Client: Which surface of the target does this antibody Fv cover?

The target is the ribonuclease P protein component of Carboxydothermus hydrogenoformans: MNKCRFLSKNEEYRNIYQNGRSIASRYFVVYYLKNEDEKKLPSFGISVSKKIGKAVVRNRLRRRLKEALKRLCFEFLPGYDYVIIPRLSFKNDEFSVILEQLLYIIKLMKRSIDNA

The starting design is: VH: QVQLVESGGGVVRPGRSLRLSCAASGFTFSSYSMNWVRQAPGKGLEWVAYIIRKLGITYYRDSVKGRFTISRDDSKNTLYLQMNSLRTEDTAVYYCARADAVHLPFNAVINIMDVWGLGTTVTVSS VL: DIVMTQSPLSLSVTPGEPASISCRSSQSLDILPGSSELDWYLQKPGHSPQLLIYLASKRHSGVPDRFSGSGSGTEYTLKISRVEAEDVGVYYCMQDWSTSLTFGQGTKLEIK

A model of the two together, with the target as the first chain:
Amino acid sequence: MNKCRFLSKNEEYRNIYQNGRSIASRYFVVYYLKNEDEKKLPSFGISVSKKIGKAVVRNRLRRRLKEALKRLCFEFLPGYDYVIIPRLSFKNDEFSVILEQLLYIIKLMKRSIDNA
Amino acid sequence: QVQLVESGGGVVRPGRSLRLSCAASGFTFSSYSMNWVRQAPGKGLEWVAYIIRKLGITYYRDSVKGRFTISRDDSKNTLYLQMNSLRTEDTAVYYCARADAVHLPFNAVINIMDVWGLGTTVTVSS
Amino acid sequence: DIVMTQSPLSLSVTPGEPASISCRSSQSLDILPGSSELDWYLQKPGHSPQLLIYLASKRHSGVPDRFSGSGSGTEYTLKISRVEAEDVGVYYCMQDWSTSLTFGQGTKLEIK
């Protein structure tokens, strides 16, 4: 079974920020960029601001986001690369809440892409 | 004049199938997402399924997943609901409803069900 | 699924008097600060539902200004400032926050 890939290079993040589109909900910002292969599994980057908290807090949130994105991989559109950014208003790192809020912004993003 | 007209309802026994149609006129059908919403006799409204306009992504209420299939044929301006393995609790008036897009800040888009059909009646009884 | 709870389930109103219908959701329906994915529908006797209010507070085209919506988070209200005979029917709140849309149970409005 194919697994979703996580971005590892700063150049990949910069490309998405520069050439992609963004969408926001109360708790997340998602940048997304269509790649050339419409059947390619989603690729994810995670960017957690230093303003969220100390390194321990940020790393815990990053780990939980990574696990949530693995679970939700097939809810995202294939053929896109994504950067997921929790907003400062997001204070709850409970896994079920992360899943709910990610599902919500995925829905918003799909409607935005569909109406572009 | 914007209009939606459902058809294909009827009386069937449990376990059988029906296919509902919703004929659209007076607007560019392919530009809109579409819903099916049902109402059992004497009961409230219950959403069944929707289909997104371009991407064709479908969503279903849990109780109909695997039994019902929403689809559309944009060349015929028609929305469909294929209902298999019908149960008595599926007895209802079935409405189709057009979803219009409302654009919000930060590229968010929501849908509103702004046009509804007249409904078609499905009765599932032994 | 997000549970939508309306109250009252039925109300009788003297013509010209105000009416108020509450809707509570089992979780927040906020999209962004100041906007919520909560709609109100009216089903008049013998008719299909019609959209009244969207985004908690915005009137759909052609809806009289005696109808107003308010609320955020988990608490929402539909108000009719002066009830008219044509307002008789069942009012439903609905959420489209999740991918599984849900309606409230409905509130039947009758004229005394």

Consultant: It covers the target's C-terminal helix, including Tyr104, Lys107, Arg111 and Asp114, and a neighbouring strand and loop from Ser22 to Arg26. HC and LC mark the binder's heavy and light chains, each numbered sequentially. All structures and binding effects here are computed, not measured.

Client: What happens with tyrosine in place of both HC Ser33 and LC Gln27?

Consultant: The serine has no lasting target contact, and the glutamine only grazes target Glu100. The predicted effect is strongly negative, so the starting design stays. The variant has no reliable modelled pose. Crowding by a large ring is plausible, but neither substitution can be blamed alone.

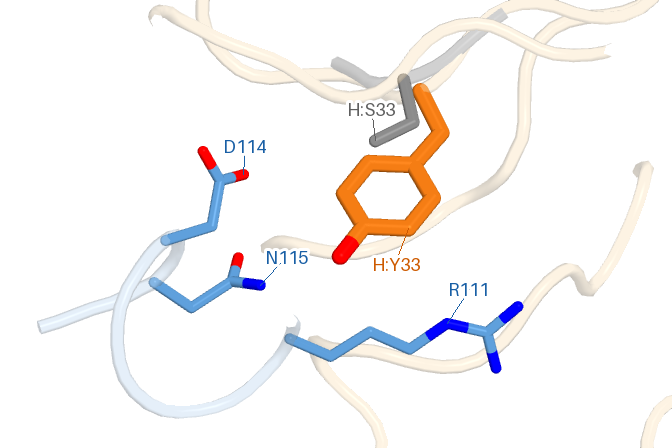
Tyrosine (orange) in place of HC Ser33 (gray), with the variant laid onto the starting pose and target Arg111, Asp114 and Asn115 in blue. In every panel, a dashed line is a polar contact in that particular model; the text goes by what most predictions agree on, which may be fewer bonds.

Client: And valine in place of LC Ile31?

Consultant: The isoleucine shares a backbone-to-backbone hydrogen bond with target Arg26. This variant is expected to be a stronger binder and becomes the working design. Valine keeps that bond and rests against target Tyr104, although HC Tyr50 loses its hydrogen bond to target Arg111. The shorter side chain may fit better beside the helix.

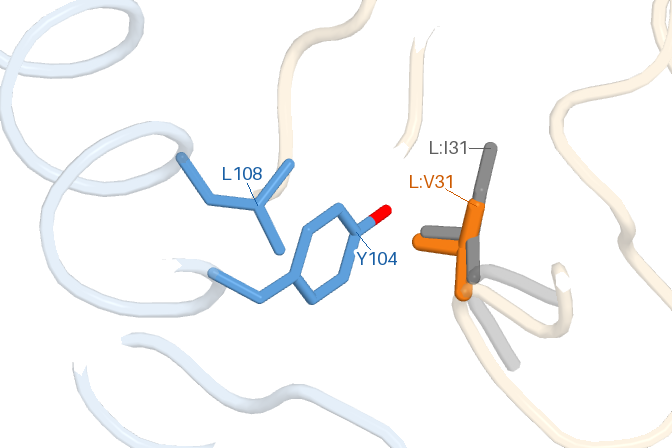
Valine in place of LC Ile31, with target Tyr104 and Leu108.

Client: What about alanine in place of LC Leu32?

Consultant: The leucine lies against target Ser25. The predicted effect is negative, so leucine stays. Alanine makes no persistent contact, probably because a methyl group cannot reach the target's loop.

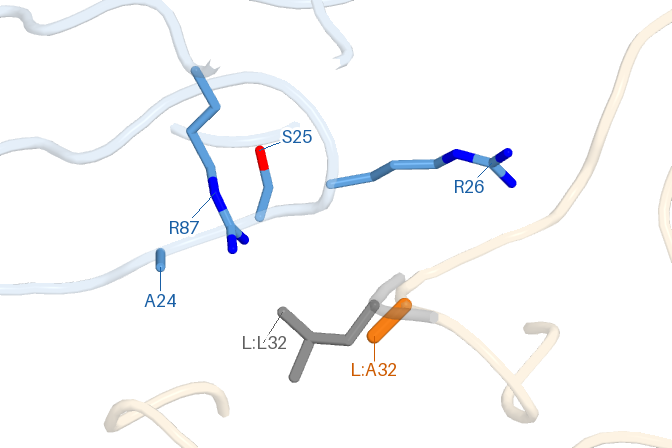
Alanine in place of LC Leu32, with target Ala24, Ser25, Arg26 and Arg87.

Client: How does methionine fare in place of HC Leu55?

Consultant: The leucine touches target Asp114 and hydrogen-bonds to it through its own backbone. Predicted binding is about the same, and leucine is retained. Methionine preserves both contacts and reaches target Leu77 and Lys110, while HC Lys54 settles against target Asp114. The cost of ordering a flexible chain may offset the added packing.

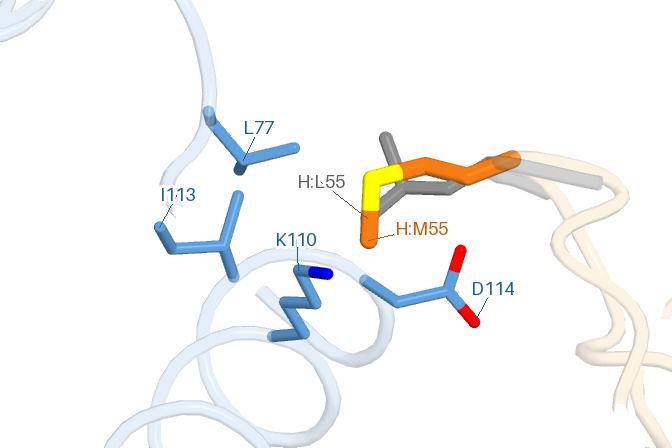
Methionine in place of HC Leu55, with target Leu77, Lys110, Ile113 and Asp114.

Client: What does alanine do in place of HC Ser33?

Consultant: The serine has no regular partner on the target. The predicted effect is positive, and alanine joins the working design. It has no partner either, but nearby HC Arg53 and Lys54 gain hydrogen bonds to target Asp114 and Ala116, respectively, and HC Leu55 meets target Ile113. A small nonpolar residue may help that loop settle, so the benefit looks indirect.

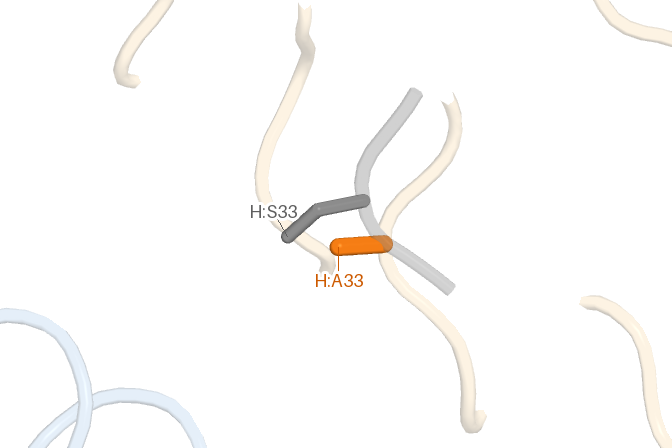
Alanine in place of HC Ser33, with no target residue near enough to draw.

Client: And glutamate in place of HC Asn111?

Consultant: The asparagine leans on target Arg111. A stronger binder is expected, and the substitution is carried forward. Glutamate keeps the packing and adds a salt bridge to that arginine, though HC Lys54 loses its bond to target Ala116. Pairing opposite charges probably explains the gain in this setting.

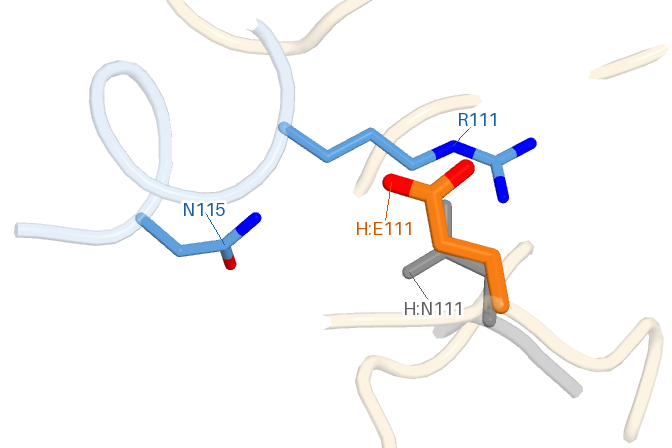
Glutamate in place of HC Asn111, with target Arg111 and Asn115.

Client: What about phenylalanine in place of HC Leu55?

Consultant: The leucine now sits against target Ile113 and Asp114, with its backbone bonded to the latter. This variant is expected to be a weaker binder and is set aside. Phenylalanine touches both residues, and HC Lys54 gains packing on target Asp114, but the backbone bond disappears. A rigid ring may displace the loop where leucine and methionine fit.

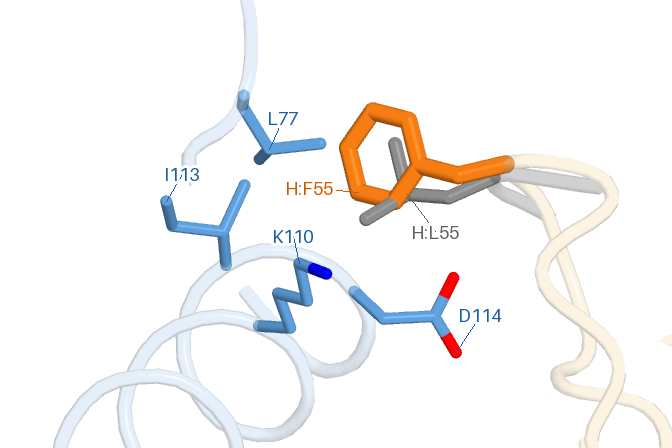
Phenylalanine in place of HC Leu55, with target Leu77, Lys110, Ile113 and Asp114.

Client: How about leucine in place of HC Ala101?

Consultant: The alanine just brushes target Asn115. The predicted effect is negative, so alanine remains. Leucine packs against that asparagine, but HC Val109 trades contact with target Ser112 for a backbone bond to target Arg111, and LC Asp96 loses its salt bridge to that arginine. The bulk seems to disturb neighbouring contacts.

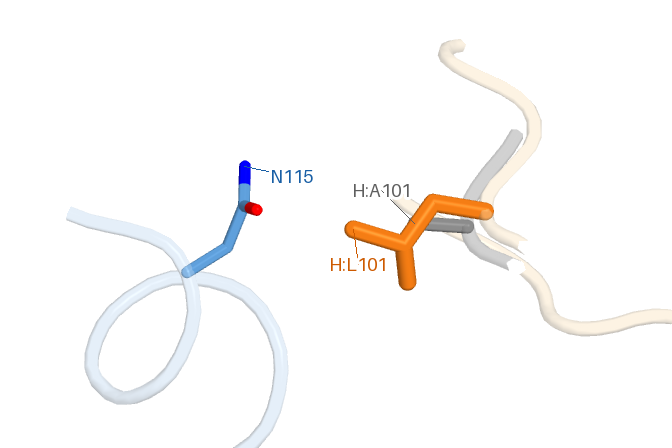
Leucine in place of HC Ala101, with target Asn115.

Client: What comes of asparagine in place of HC Tyr50, together with leucine in place of HC Val109?

Consultant: The tyrosine hardly reaches target Arg111, while the valine rests on target Arg111 and Ser112. The pair is expected to give a weaker binder, and neither is kept. Asparagine has no stable contact, and leucine stays on target Arg111 but exchanges Ser112 for Asn115. The missing ring, the shifted packing or both could be responsible.

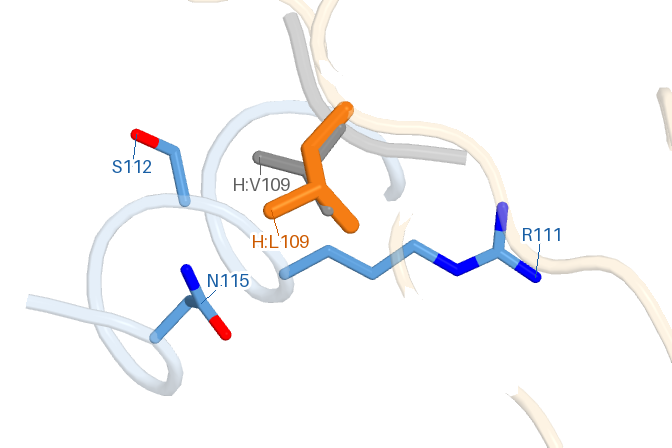
Leucine in place of HC Val109, with target Arg111, Ser112 and Asn115.

Client: And arginine in place of HC Lys54?

Consultant: The lysine's backbone hydrogen-bonds to target Asp114. The predicted effect is neutral, leaving the working design unchanged. Arginine keeps that bond, packs against the aspartate and bonds to the backbone of target Ile113 and Asp114. These new bonds may merely replace ones made with water.

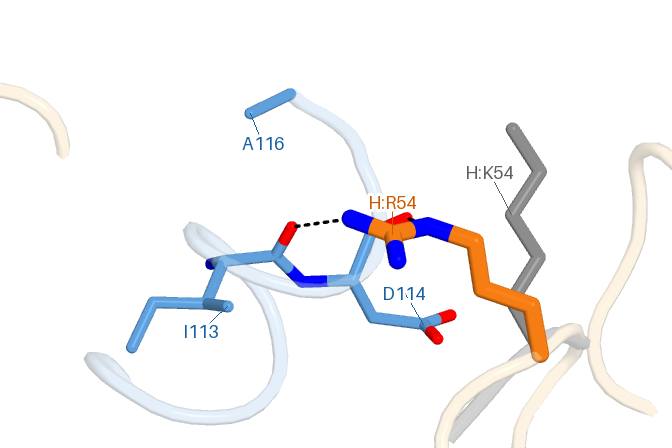
Arginine in place of HC Lys54, with target Ile113, Asp114 and Ala116.

Client: What does glutamate do in place of LC Asp30?

Consultant: The aspartate forms a salt bridge with target Arg26. Expected binding hardly changes, so aspartate stays. Glutamate keeps the bridge and adds packing against the arginine, suggesting that either length can deliver the charge.

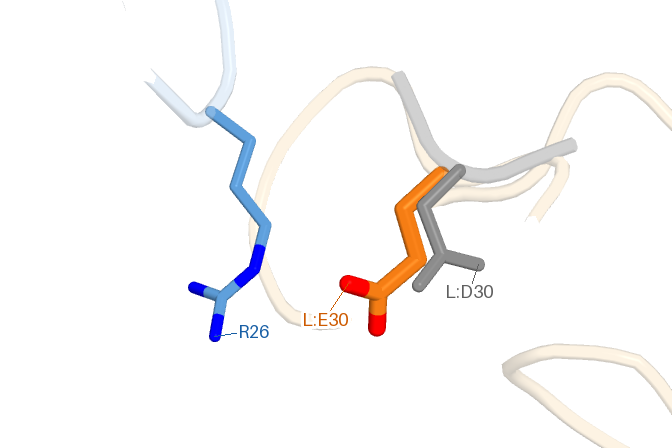
Glutamate in place of LC Asp30, with target Arg26.

Client: What about serine in place of HC Ile52, plus asparagine in place of LC Asp96?

Consultant: The isoleucine touches target Asp114. The aspartate forms salt bridges with target Lys107 and Arg111, and its backbone bonds to that lysine. The predicted effect is positive, and both substitutions enter the working design.

Serine only skims target Asp114. Asparagine gives up the bridges but hydrogen-bonds to both partners through its backbone, and to the lysine through its side chain. HC Lys54 gains contacts with target Asp114 and Ala116, and HC Ala101 with target Asn115. Meanwhile HC Arg53 loses its salt bridge to target Asp114, and LC Trp97 and Thr99 lose contacts with target Lys107. The interface may be settling differently overall, and neither substitution can take the credit alone.

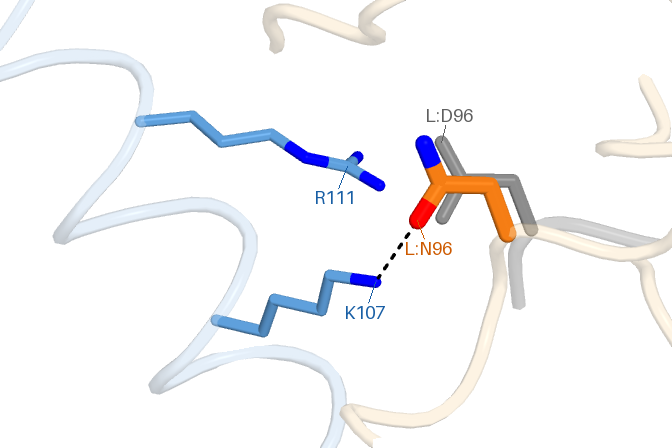
Asparagine in place of LC Asp96, with target Lys107 and Arg111.

Client: And glutamine in place of HC Glu111?

Consultant: The glutamate now touches target Arg111 without a salt bridge, hydrogen-bonds to target Asn115 and lies near the like charge of target Asp114. The predicted effect is neutral, and glutamate is kept. Glutamine retains only the packing, and HC Arg53 loses a bond to the backbone of target Asp114. Relief from repulsion may balance the lost bonds.

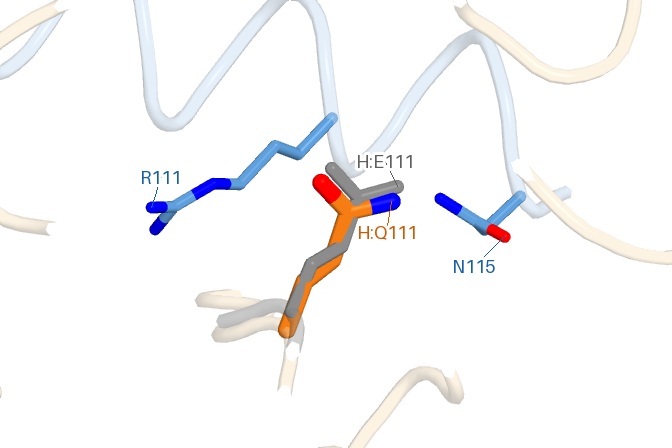
Glutamine in place of HC Glu111, with target Arg111 and Asn115.

Client: What happens with tyrosine in place of HC Ser52 and glutamine in place of LC Glu37?

Consultant: The serine scarcely meets target Asp114. The glutamate packs against and hydrogen-bonds to target Tyr104, and forms a salt bridge with target Arg111. This variant is expected to be a weaker binder and is dropped.

Tyrosine lies across target Lys110, Arg111 and Asp114, while glutamine keeps only the hydrogen bond. Other HC residues gain contacts with target Lys110 and Ala116 but lose some with target Leu108, Arg111 and Ile113. The lost charge or the added bulk could explain the result, but they cannot be separated here.

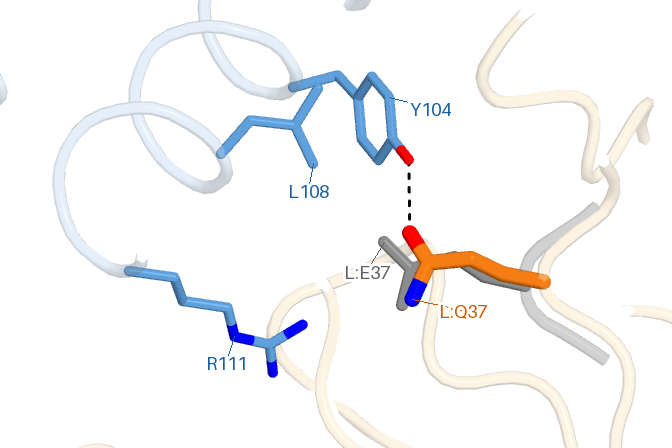
Glutamine in place of LC Glu37, with target Tyr104, Leu108 and Arg111.

Client: How about lysine in place of HC Arg53?

Consultant: The arginine rests against target Asp114 and Asn115 and hydrogen-bonds with the aspartate. No appreciable change is predicted, so arginine stays. Lysine keeps the packing and the bond from its own backbone, while its side chain bonds to target Asn115 instead. Either long, basic residue seems to suit this end of the helix.

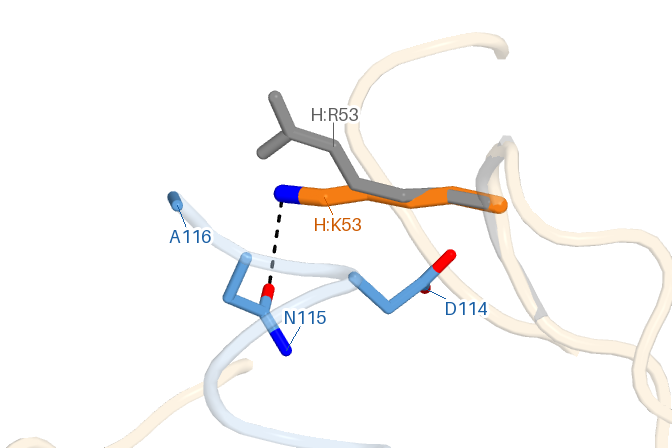
Lysine in place of HC Arg53, with target Asp114, Asn115 and Ala116.

Client: Which design comes out best overall?

Consultant: The one carrying HC Ala33, Ser52 and Glu111 with LC Val31 and Asn96. Its interface is modelled with confidence, and it is expected to be a much stronger binder than the start.

Its sequence is: VH: QVQLVESGGGVVRPGRSLRLSCAASGFTFSSYAMNWVRQAPGKGLEWVAYISRKLGITYYRDSVKGRFTISRDDSKNTLYLQMNSLRTEDTAVYYCARADAVHLPFNAVIEIMDVWGLGTTVTVSS VL: DIVMTQSPLSLSVTPGEPASISCRSSQSLDVLPGSSELDWYLQKPGHSPQLLIYLASKRHSGVPDRFSGSGSGTEYTLKISRVEAEDVGVYYCMQNWSTSLTFGQGTKLEIK

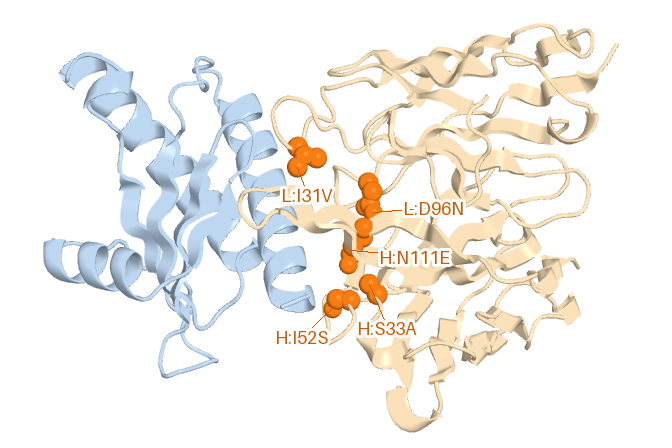
The whole final complex, with the target pale blue, the binder pale orange and side chains that differ from the start as orange spheres.

Client: So what does this target want from a binder?

Consultant: The predictions favor holding the end of the target's helix, around Asp114, with backbone hydrogen bonds from HC 53 to 55. Either arginine or lysine suits HC 53 and 54, and leucine or methionine suits HC 55. Target Arg111 is surrounded by HC Val109 and Glu111 and LC Glu37 and Asn96. Glutamate beats asparagine at HC 111, though glutamine matches it in the final setting.

Along the target's strand and loop, HC Phe106 and Asn107 make contacts that no variant tests. Nearby, the predictions favor compact valine at LC 31 against target Tyr104 and leucine's reach at LC 32. They also favor alanine at HC 33, just behind the interface.

They disfavor phenylalanine at HC 55, leucine at HC 101 and alanine at LC 32. Tyrosines at HC 33 and LC 27, HC Asn50 with Leu109, and HC Tyr52 with LC Gln37 are disfavored as pairs. Throughout, the predictions favor side chains that fit their neighbours over larger ones that simply touch more of the target.